# Substitutions in a nanobody against dynein light chain roadblock

A methionine offers its flexible, nonpolar side chain from a loop of dynein light chain roadblock, a protein from Euthyneura. The site around it includes several leucines, a short strand and a helix carrying charged residues.

Target sequence: MSQQQVEEIMKRINSHKGVKALIIINKDGLLLKTNMEMNATTEQLIKNIHELSLAARRLIRDVDPHDDLMFLRTLSDKDEILISPDVNFTVIVIQEHSGDVSKVASDASWTS

Starting nanobody: EVQLVESGGGLVQAGGSLRLSCVASGISIDNTPHAWYRQPPGNERDWVATIKDDKTEYADSVKGRFTVSRDNAKNTLYLQMNSLEPEDTATYYCWDQLDSIWGQGTLVTVSS

Computed backbone of the complex, before any changes:
């Protein structure tokens, strides 16, 4: 992924209202780019998201070794985390959502 | 062409001090966020400290013992490490957030 490509992705995503953070890590979880301030909280968040993505990929490959994770979305009461893995990197977006949590849960997501 | 080079690592006894340097070439460290990370043997890379616009943040494990600073005239980032403990043994890396560049690392070994 070129630096120009990364910058264009960053610019487009950051232009959306409600986007709180953009994180790009490589396939090994090494931080490549972020617009977050780096402190103890954000460091742990990135590590936890990487671990989550690895677990999700493992789940998909356990079901079918020729399959792979395309996209992972987690919703909390306040935010959503979008995880989009690629061959060499993973793009992670944290954004506000105004969606009805009960509607999302009834459609496909986990409820209490 | 764009590089961060760490130096100043070595063997030191517990209670001792070291100052690490990270010299940037091909980029300017002025007014951009920079960080120090460390990777203990057999473990993942952990955040240590961040400097942005003279604002600094530290991991709890190093607060009061480590100080990050920079010298824009020398294009160099520093990590002053005091009261070193064996748990501080790691390879230390500097990271440029704007250009997403990692250094190659410098090994610090703290003997008891």
């Amino acid at each position: 992924m070129s630096q120009q490509q990364v910058e264009e992705i960053m610019k487009r995503i950051n232009s959306h209202k409600g986007v709180k953070a953009l994180i790009i890590i490589n396939k090994d979880g090494l931080l490549l780019k972020t617009n977050m301030e780096m402190n103890a909280t954000t460091e742990q968040l990135i590590k936890n998201i990487h671990e989550l993505s690895l677990a999700a990929r493992r789940l998909i490959r356990d079901v079918d070794p020729h399959d792979d994770l395309m996209f992972l979305r987690t919703l909390s009461d306040k935010d959503e985390i979008l995880i989009s893995p690629d061959v060499n990197f993973t793009v992670i977006v944290i954004q506000e959502h105004s969606g009805d949590v009960s509607k999302v849960a009834s459609d496909a997501s986990w409820t209490s | 062409e764009v590089q961060l080079v760490e130096s100043g690592g070595g063997l030191v006894q517990a209670g001792g001090s070291l100052r690490l340097s990270c010299v940037a070439s091909g980029i300017s460290i002025d007014n951009t966020p920079h960080a120090w990370y460390r990777q203990p043997p057999g473990n993942e890379r952990d955040w240590v400290a961040t400097i942005k616009d003279d604002k600094t943040e530290y991991a709890d494990s190093v607060k009061g013992r480590f100080t990050v600073s920079r010298d824009n005239a020398k294009n160099t980032l520093y990590l002053q490490m005091n009261s070193l403990e064996p748990e501080d043994t790691a390879t230390y890396y500097c990271w440029d957030q704007l250009d997403s560049i990692w250094g190659q690392g410098t090994l610090v070994t703290v003997s008891s």

The structures and binding effects described here are a prediction model's plausible guesses, not measurements. Residues are numbered sequentially along each chain, without an antibody numbering scheme.

At the start, the binder's CDR3 hydrogen-bonds to the target's strand, and CDR2 meets the loop holding that methionine, M38. Framework residues reach target L30, L31 and the helix bearing E43 and K47.

## E57I

Binder E57, in CDR2, rests against target N39. Does E57I leave affinity intact?

No, predicted affinity actually increases, and the substitution is kept. I57 still meets N39, and the backbone of binder W47 gains a hydrogen bond to target E43. However, binder D46 approaches the like-charged E43, and binder Y37, T50 and K55 lose contacts with target E43, M38 and E37, respectively. These mixed changes do not clearly explain the gain.

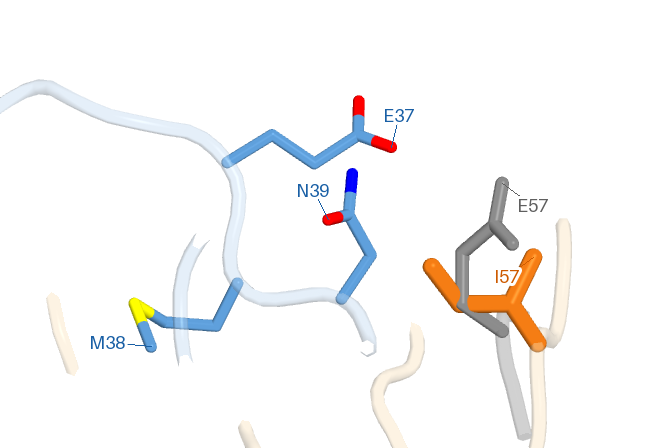
E57I beside target E37, M38 and N39, with the old side chain gray, the new one orange and target residues blue. Throughout, dashed lines are the polar contacts of just the one model drawn; the text follows the consensus of the predictions, so the two can differ.

## S100W

Binder S100, in CDR3, hydrogen-bonds to target K33 and the backbone of L32. Can you tell whether S100W affects binding?

It seems to: predicted binding weakens sharply. No reliable complex emerges. Tryptophan lacks serine's hydroxyl and may be too bulky beside the strand.

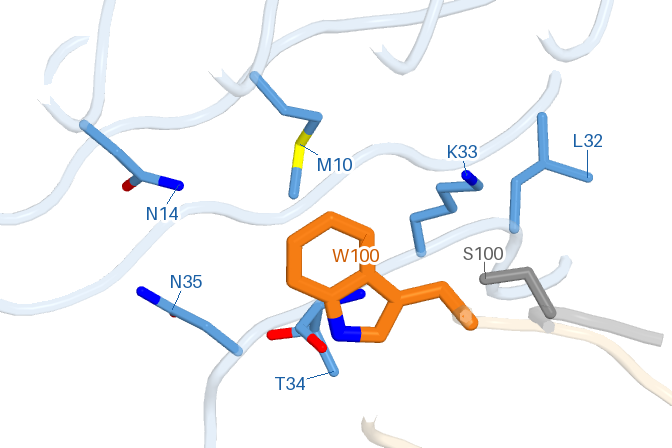
S100W with target L32, K33, T34 and their neighbors.

## K52Y

Binder K52, in CDR2, only grazes target E37. Does K52Y leave binding unchanged?

No, modelled binding goes far down, and the binder's placement becomes uncertain. Losing a positive charge near E37 might matter, but so faint a contact hardly explains the drop.

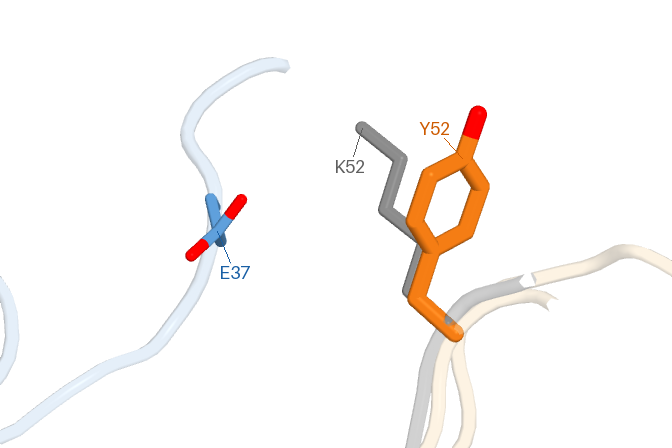
K52Y near target E37, overlaid on the earlier pose.

## I57Y and W95I

Binder I57 touches target N39, while W95, in CDR3, lies against target L31 and M38. Is a variant with I57Y and W95I at least as good as the best design so far?

No, it is predicted to fall far short, with no dependable pose. Either added bulk at 57 or the loss of the rings at 95 could be responsible.

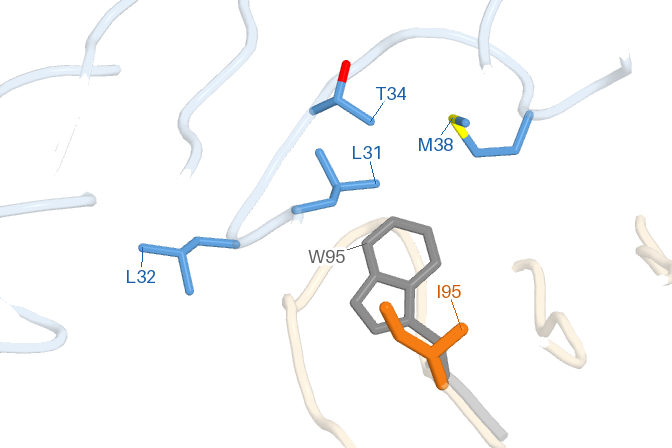
W95I overlaid on the earlier pose, with target L31, L32, T34 and M38.

## I29L and H34T

Binder I29 and H34, in CDR1, make no lasting contact with the target. Do I29L and H34T together leave affinity intact?

No, computed affinity actually rises, and both are carried forward. Neither new residue steadily touches the target, but binder W47 gains a hydrogen bond to the backbone of target M38. The benefit may be indirect and cannot be assigned to either substitution alone.

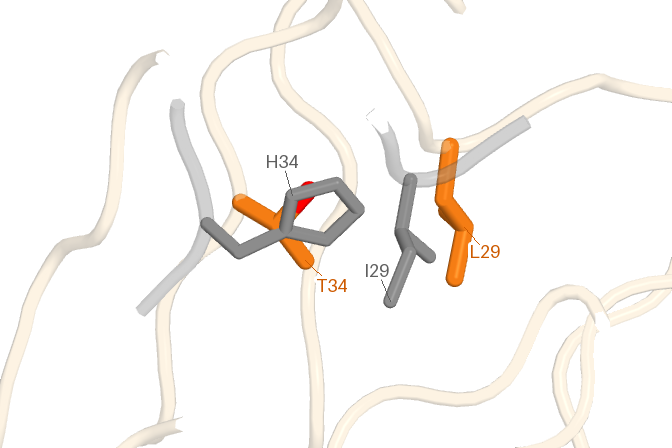
I29L and H34T, with no target residue close enough to draw.

## W95F

Binder W95 sets its two fused rings against target L31 and M38. Does trimming it to one ring with W95F affect binding?

It seems to: predicted binding weakens greatly. The variant has no convincing pose, perhaps because phenylalanine covers too little of the nonpolar patch in this design.

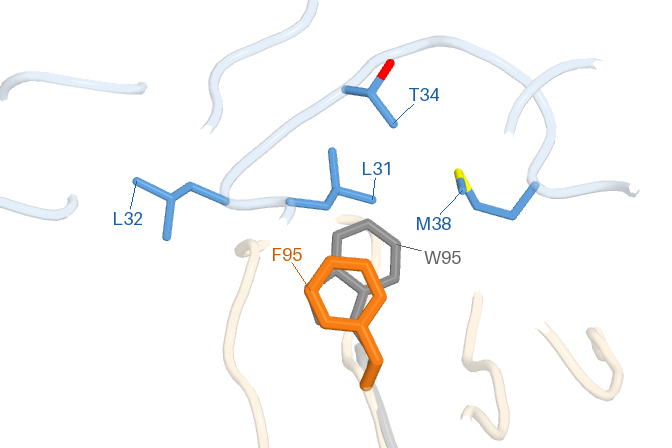
W95F on the earlier pose, beside target L31, L32, T34 and M38.

## W95I

Binder W95 offers target L31 and M38 a flat aromatic face. Does W95I, on its own, leave binding unchanged?

No, expected binding goes down steeply, and the complex cannot be placed with confidence. Isoleucine is also nonpolar, so size or shape probably matters. This substitution could account for the earlier paired loss, leaving the effect of I57Y unknown.

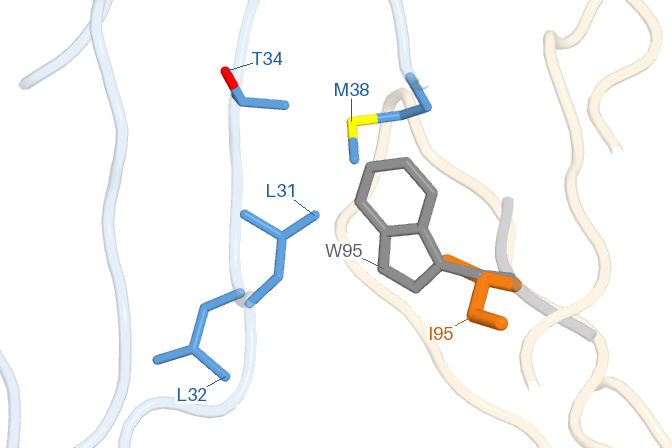
W95I superimposed on the earlier pose, near target L31, L32, T34 and M38.

## P33A

Binder P33, in CDR1, has no persistent target contact. If you need to at least match the best design so far, does P33A clear that bar?

No, its predicted binding falls well short, with no settled pose. Contacts do not explain this, though proline's rigid ring may help hold the loop in shape.

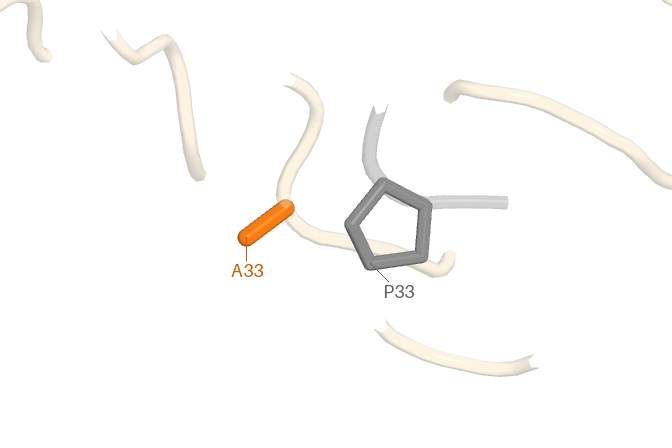
P33A, with no target residue near enough to show.

## S100G

Binder S100 hydrogen-bonds to the backbone of target L32 and leans on K33. Does S100G leave affinity intact?

No, predicted affinity drops. Glycine only brushes those residues, and binder W47 loses its hydrogen bonds to target M38 and E43. Serine's small polar side chain may steady the wider interface.

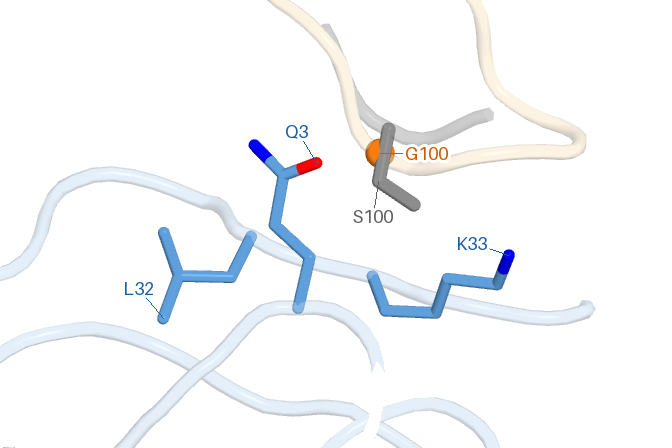
S100G beside target Q3, L32 and K33.

## T50K and S100I

Binder T50, in CDR2, hydrogen-bonds to the target backbone at M38, as S100 does at L32. Can you tell whether T50K with S100I affects binding?

It seems to: modelled binding is much weaker, and no trustworthy pose remains. Both substitutions replace a small hydroxyl-bearing residue with a larger one, so either could disrupt a close fit.

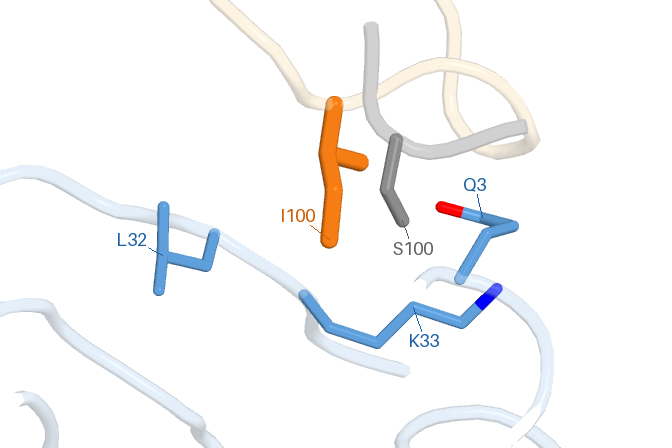
S100I laid onto the earlier pose, with target Q3, L32 and K33.

## W95N

Binder W95 contacts the nonpolar target residues L31 and M38. Does W95N leave binding unchanged?

No, computed binding goes down heavily, leaving no reliable contacts to inspect. A small polar amide is probably a poor partner for leucine and methionine.

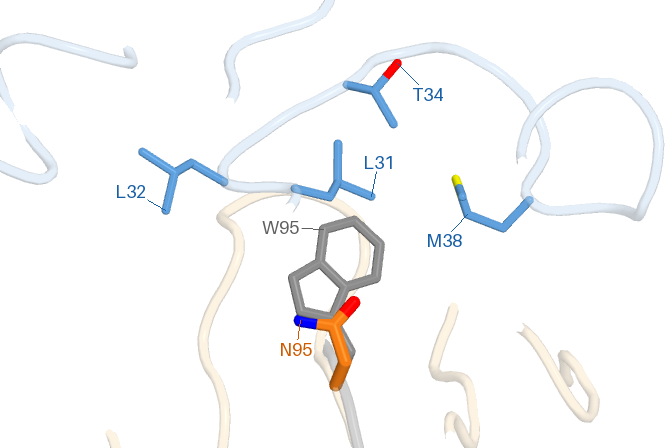
W95N on the earlier pose, with target L31, L32, T34 and M38.

## L98K

Binder L98, in CDR3, makes only glancing contact with target K33. Does the L98K variant measure up to the best design so far?

Yes, it is predicted to surpass it, and K98 is kept. Lysine also scarcely reaches K33, but binder A35, T50 and Q97 now press against target M38. Lysine may suit a position outside the main contact better than leucine does, letting the binder settle around the methionine.

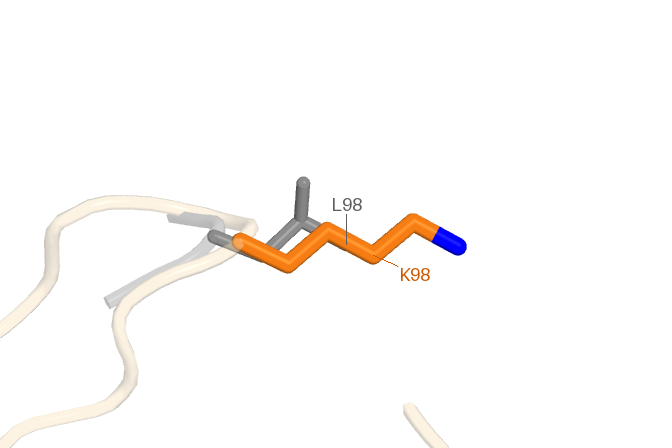
L98K, with no target residue within drawing range.

## W95F with K98 in place

Binder W95 still lies against target L31 and M38. Does W95F leave affinity intact in this setting?

No, predicted affinity actually increases, and F95 is carried forward. Phenylalanine keeps both partners. Only L98K separates this variant from the earlier W95F variant, so the effect depends on its surroundings. Possibly the added packing around M38 makes a smaller ring the better fit.

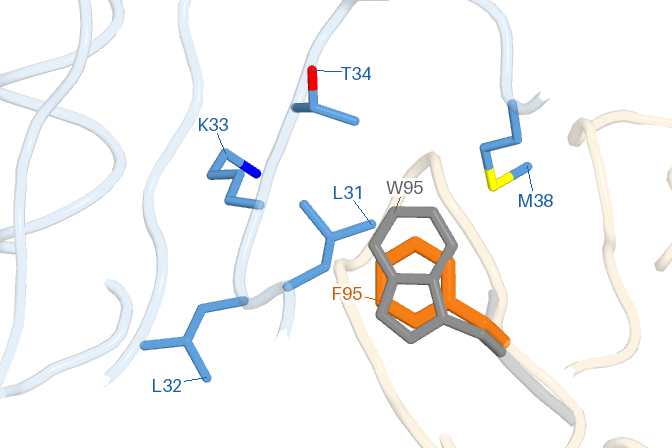
W95F among target L31, L32, K33, T34 and M38.

## F95I and S100N

Binder F95 touches target L31 and M38, while S100 rests on target K33 and hydrogen-bonds to it. Does combining F95I and S100N affect binding?

It seems to: expected binding weakens severely, and the pose is unresolved. Losing the ring and enlarging the serine are both plausible causes, which this variant cannot separate.

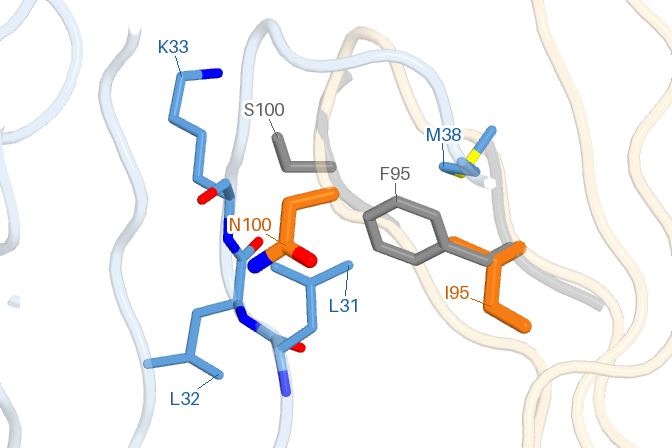
S100N and F95I overlaid on the earlier pose, with target L31, L32, K33 and M38.

## T34D and D99L

Binder T34, in CDR1, skims target M38, and binder D99, in CDR3, just reaches target Q3. Do T34D and D99L leave binding unchanged?

Yes, predicted binding is about the same, and neither is adopted. D34 still skims M38, L99 has no steady partner, and binder I57 gains contact with target E37. Both positions may be tolerant, although opposing effects could cancel.

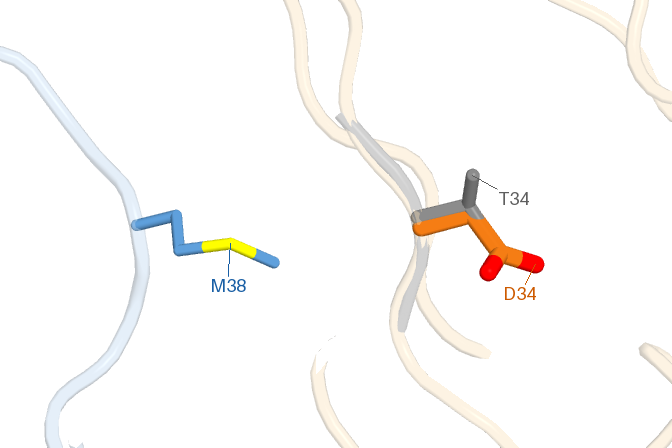
Binder T34D near target M38.

## I57W

Binder I57 sits against target N39. Does I57W clear the bar set by the best design so far?

No, modelled binding falls far short, without a credible pose. Since glutamate and isoleucine both fit here, tryptophan may be too large beside this target loop.

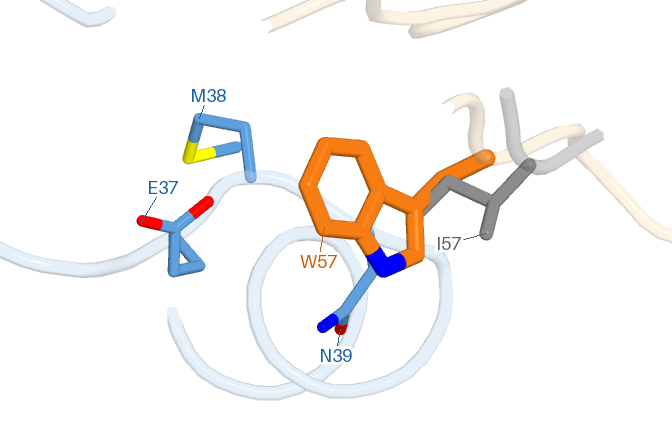
I57W beside target E37, M38 and N39.

## S100W with F95 and K98 in place

Binder S100 holds target K33 through packing and a hydrogen bond. Does S100W leave affinity intact in this design?

No, computed affinity again drops sharply, and the binder has no clear placement. The repeated loss suggests that a bulky ring fits poorly by the strand in either setting.

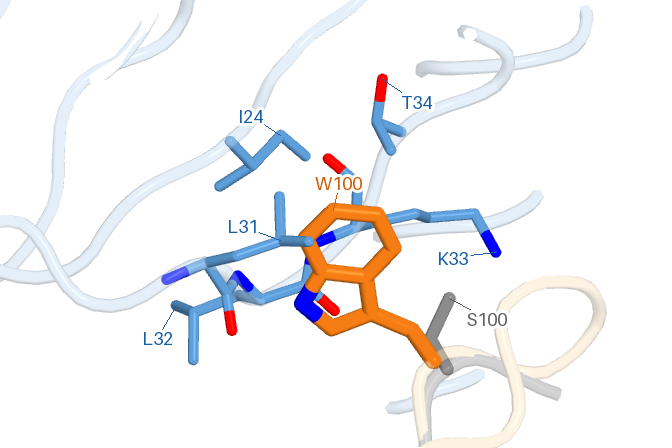
S100W on the earlier pose, with target I24, L31, L32, K33 and T34.

## F95I

The ring of binder F95 meets target L31 and M38. Can you tell whether F95I alone affects binding?

It seems to: predicted binding weakens greatly, with no reliable complex. The loss does not require S100N, and a branched side chain appears unable to replace the ring.

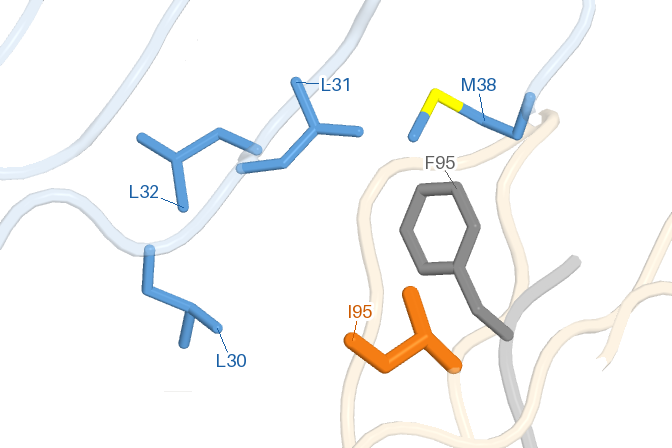
F95I beside target L30, L31, L32 and M38.

## F95L

Binder F95 spans target L31 and M38, and leucine branches farther from the backbone than isoleucine does. Does F95L leave binding unchanged?

No, expected binding goes far down, and the pose is again uncertain. Neither branching pattern serves, which points to a need for a broad, flat surface.

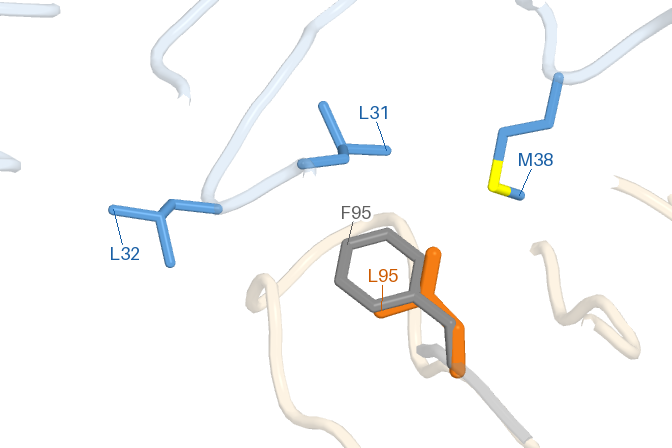
F95L laid onto the earlier pose, with target L31, L32 and M38.

## The resulting design

The best design overall carries I29L, H34T, E57I, W95F and L98K. It is predicted to bind far better than the starting nanobody, and its interface is modelled with confidence.

Final sequence: EVQLVESGGGLVQAGGSLRLSCVASGISLDNTPTAWYRQPPGNERDWVATIKDDKTIYADSVKGRFTVSRDNAKNTLYLQMNSLEPEDTATYYCFDQKDSIWGQGTLVTVSS

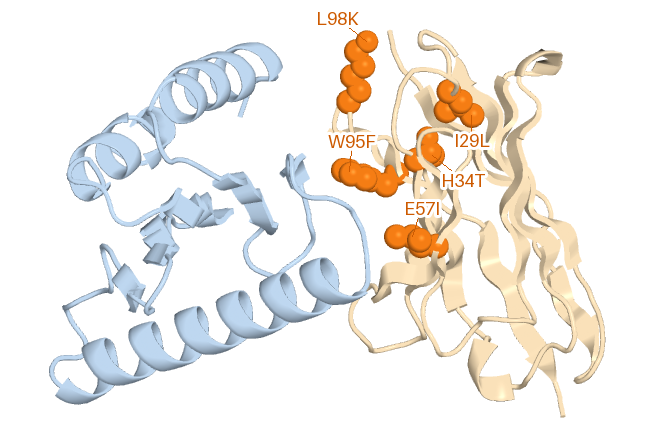
The whole final complex, with the target pale blue, the binder pale orange and side chains that differ from the start as orange spheres.

## What this target wants from a binder

The predictions favor a binder that surrounds target M38, here with A35, W47, T50, F95 and Q97. Binder position 95, which also meets target L31, does best with an aromatic ring: tryptophan alongside L98, phenylalanine alongside K98. Small, polar serine is favored at 100, beside target K33, and isoleucine at 57, against target N39. Binder L29 and T34 help as a pair, apparently indirectly.

Binder W47, T50, Q97 and W102 hydrogen-bond to the target backbone. In the framework, R45 and W102 cover target L30, and acidic E44 and D46 pair with target K47. None of these residues is varied alone, so their preferences remain open.

The predictions argue against isoleucine, leucine or asparagine at binder position 95, glycine or tryptophan at 100, and tryptophan at 57. They also favor keeping binder P33 and K52, where the substitutions tried are costly despite little or no direct contact.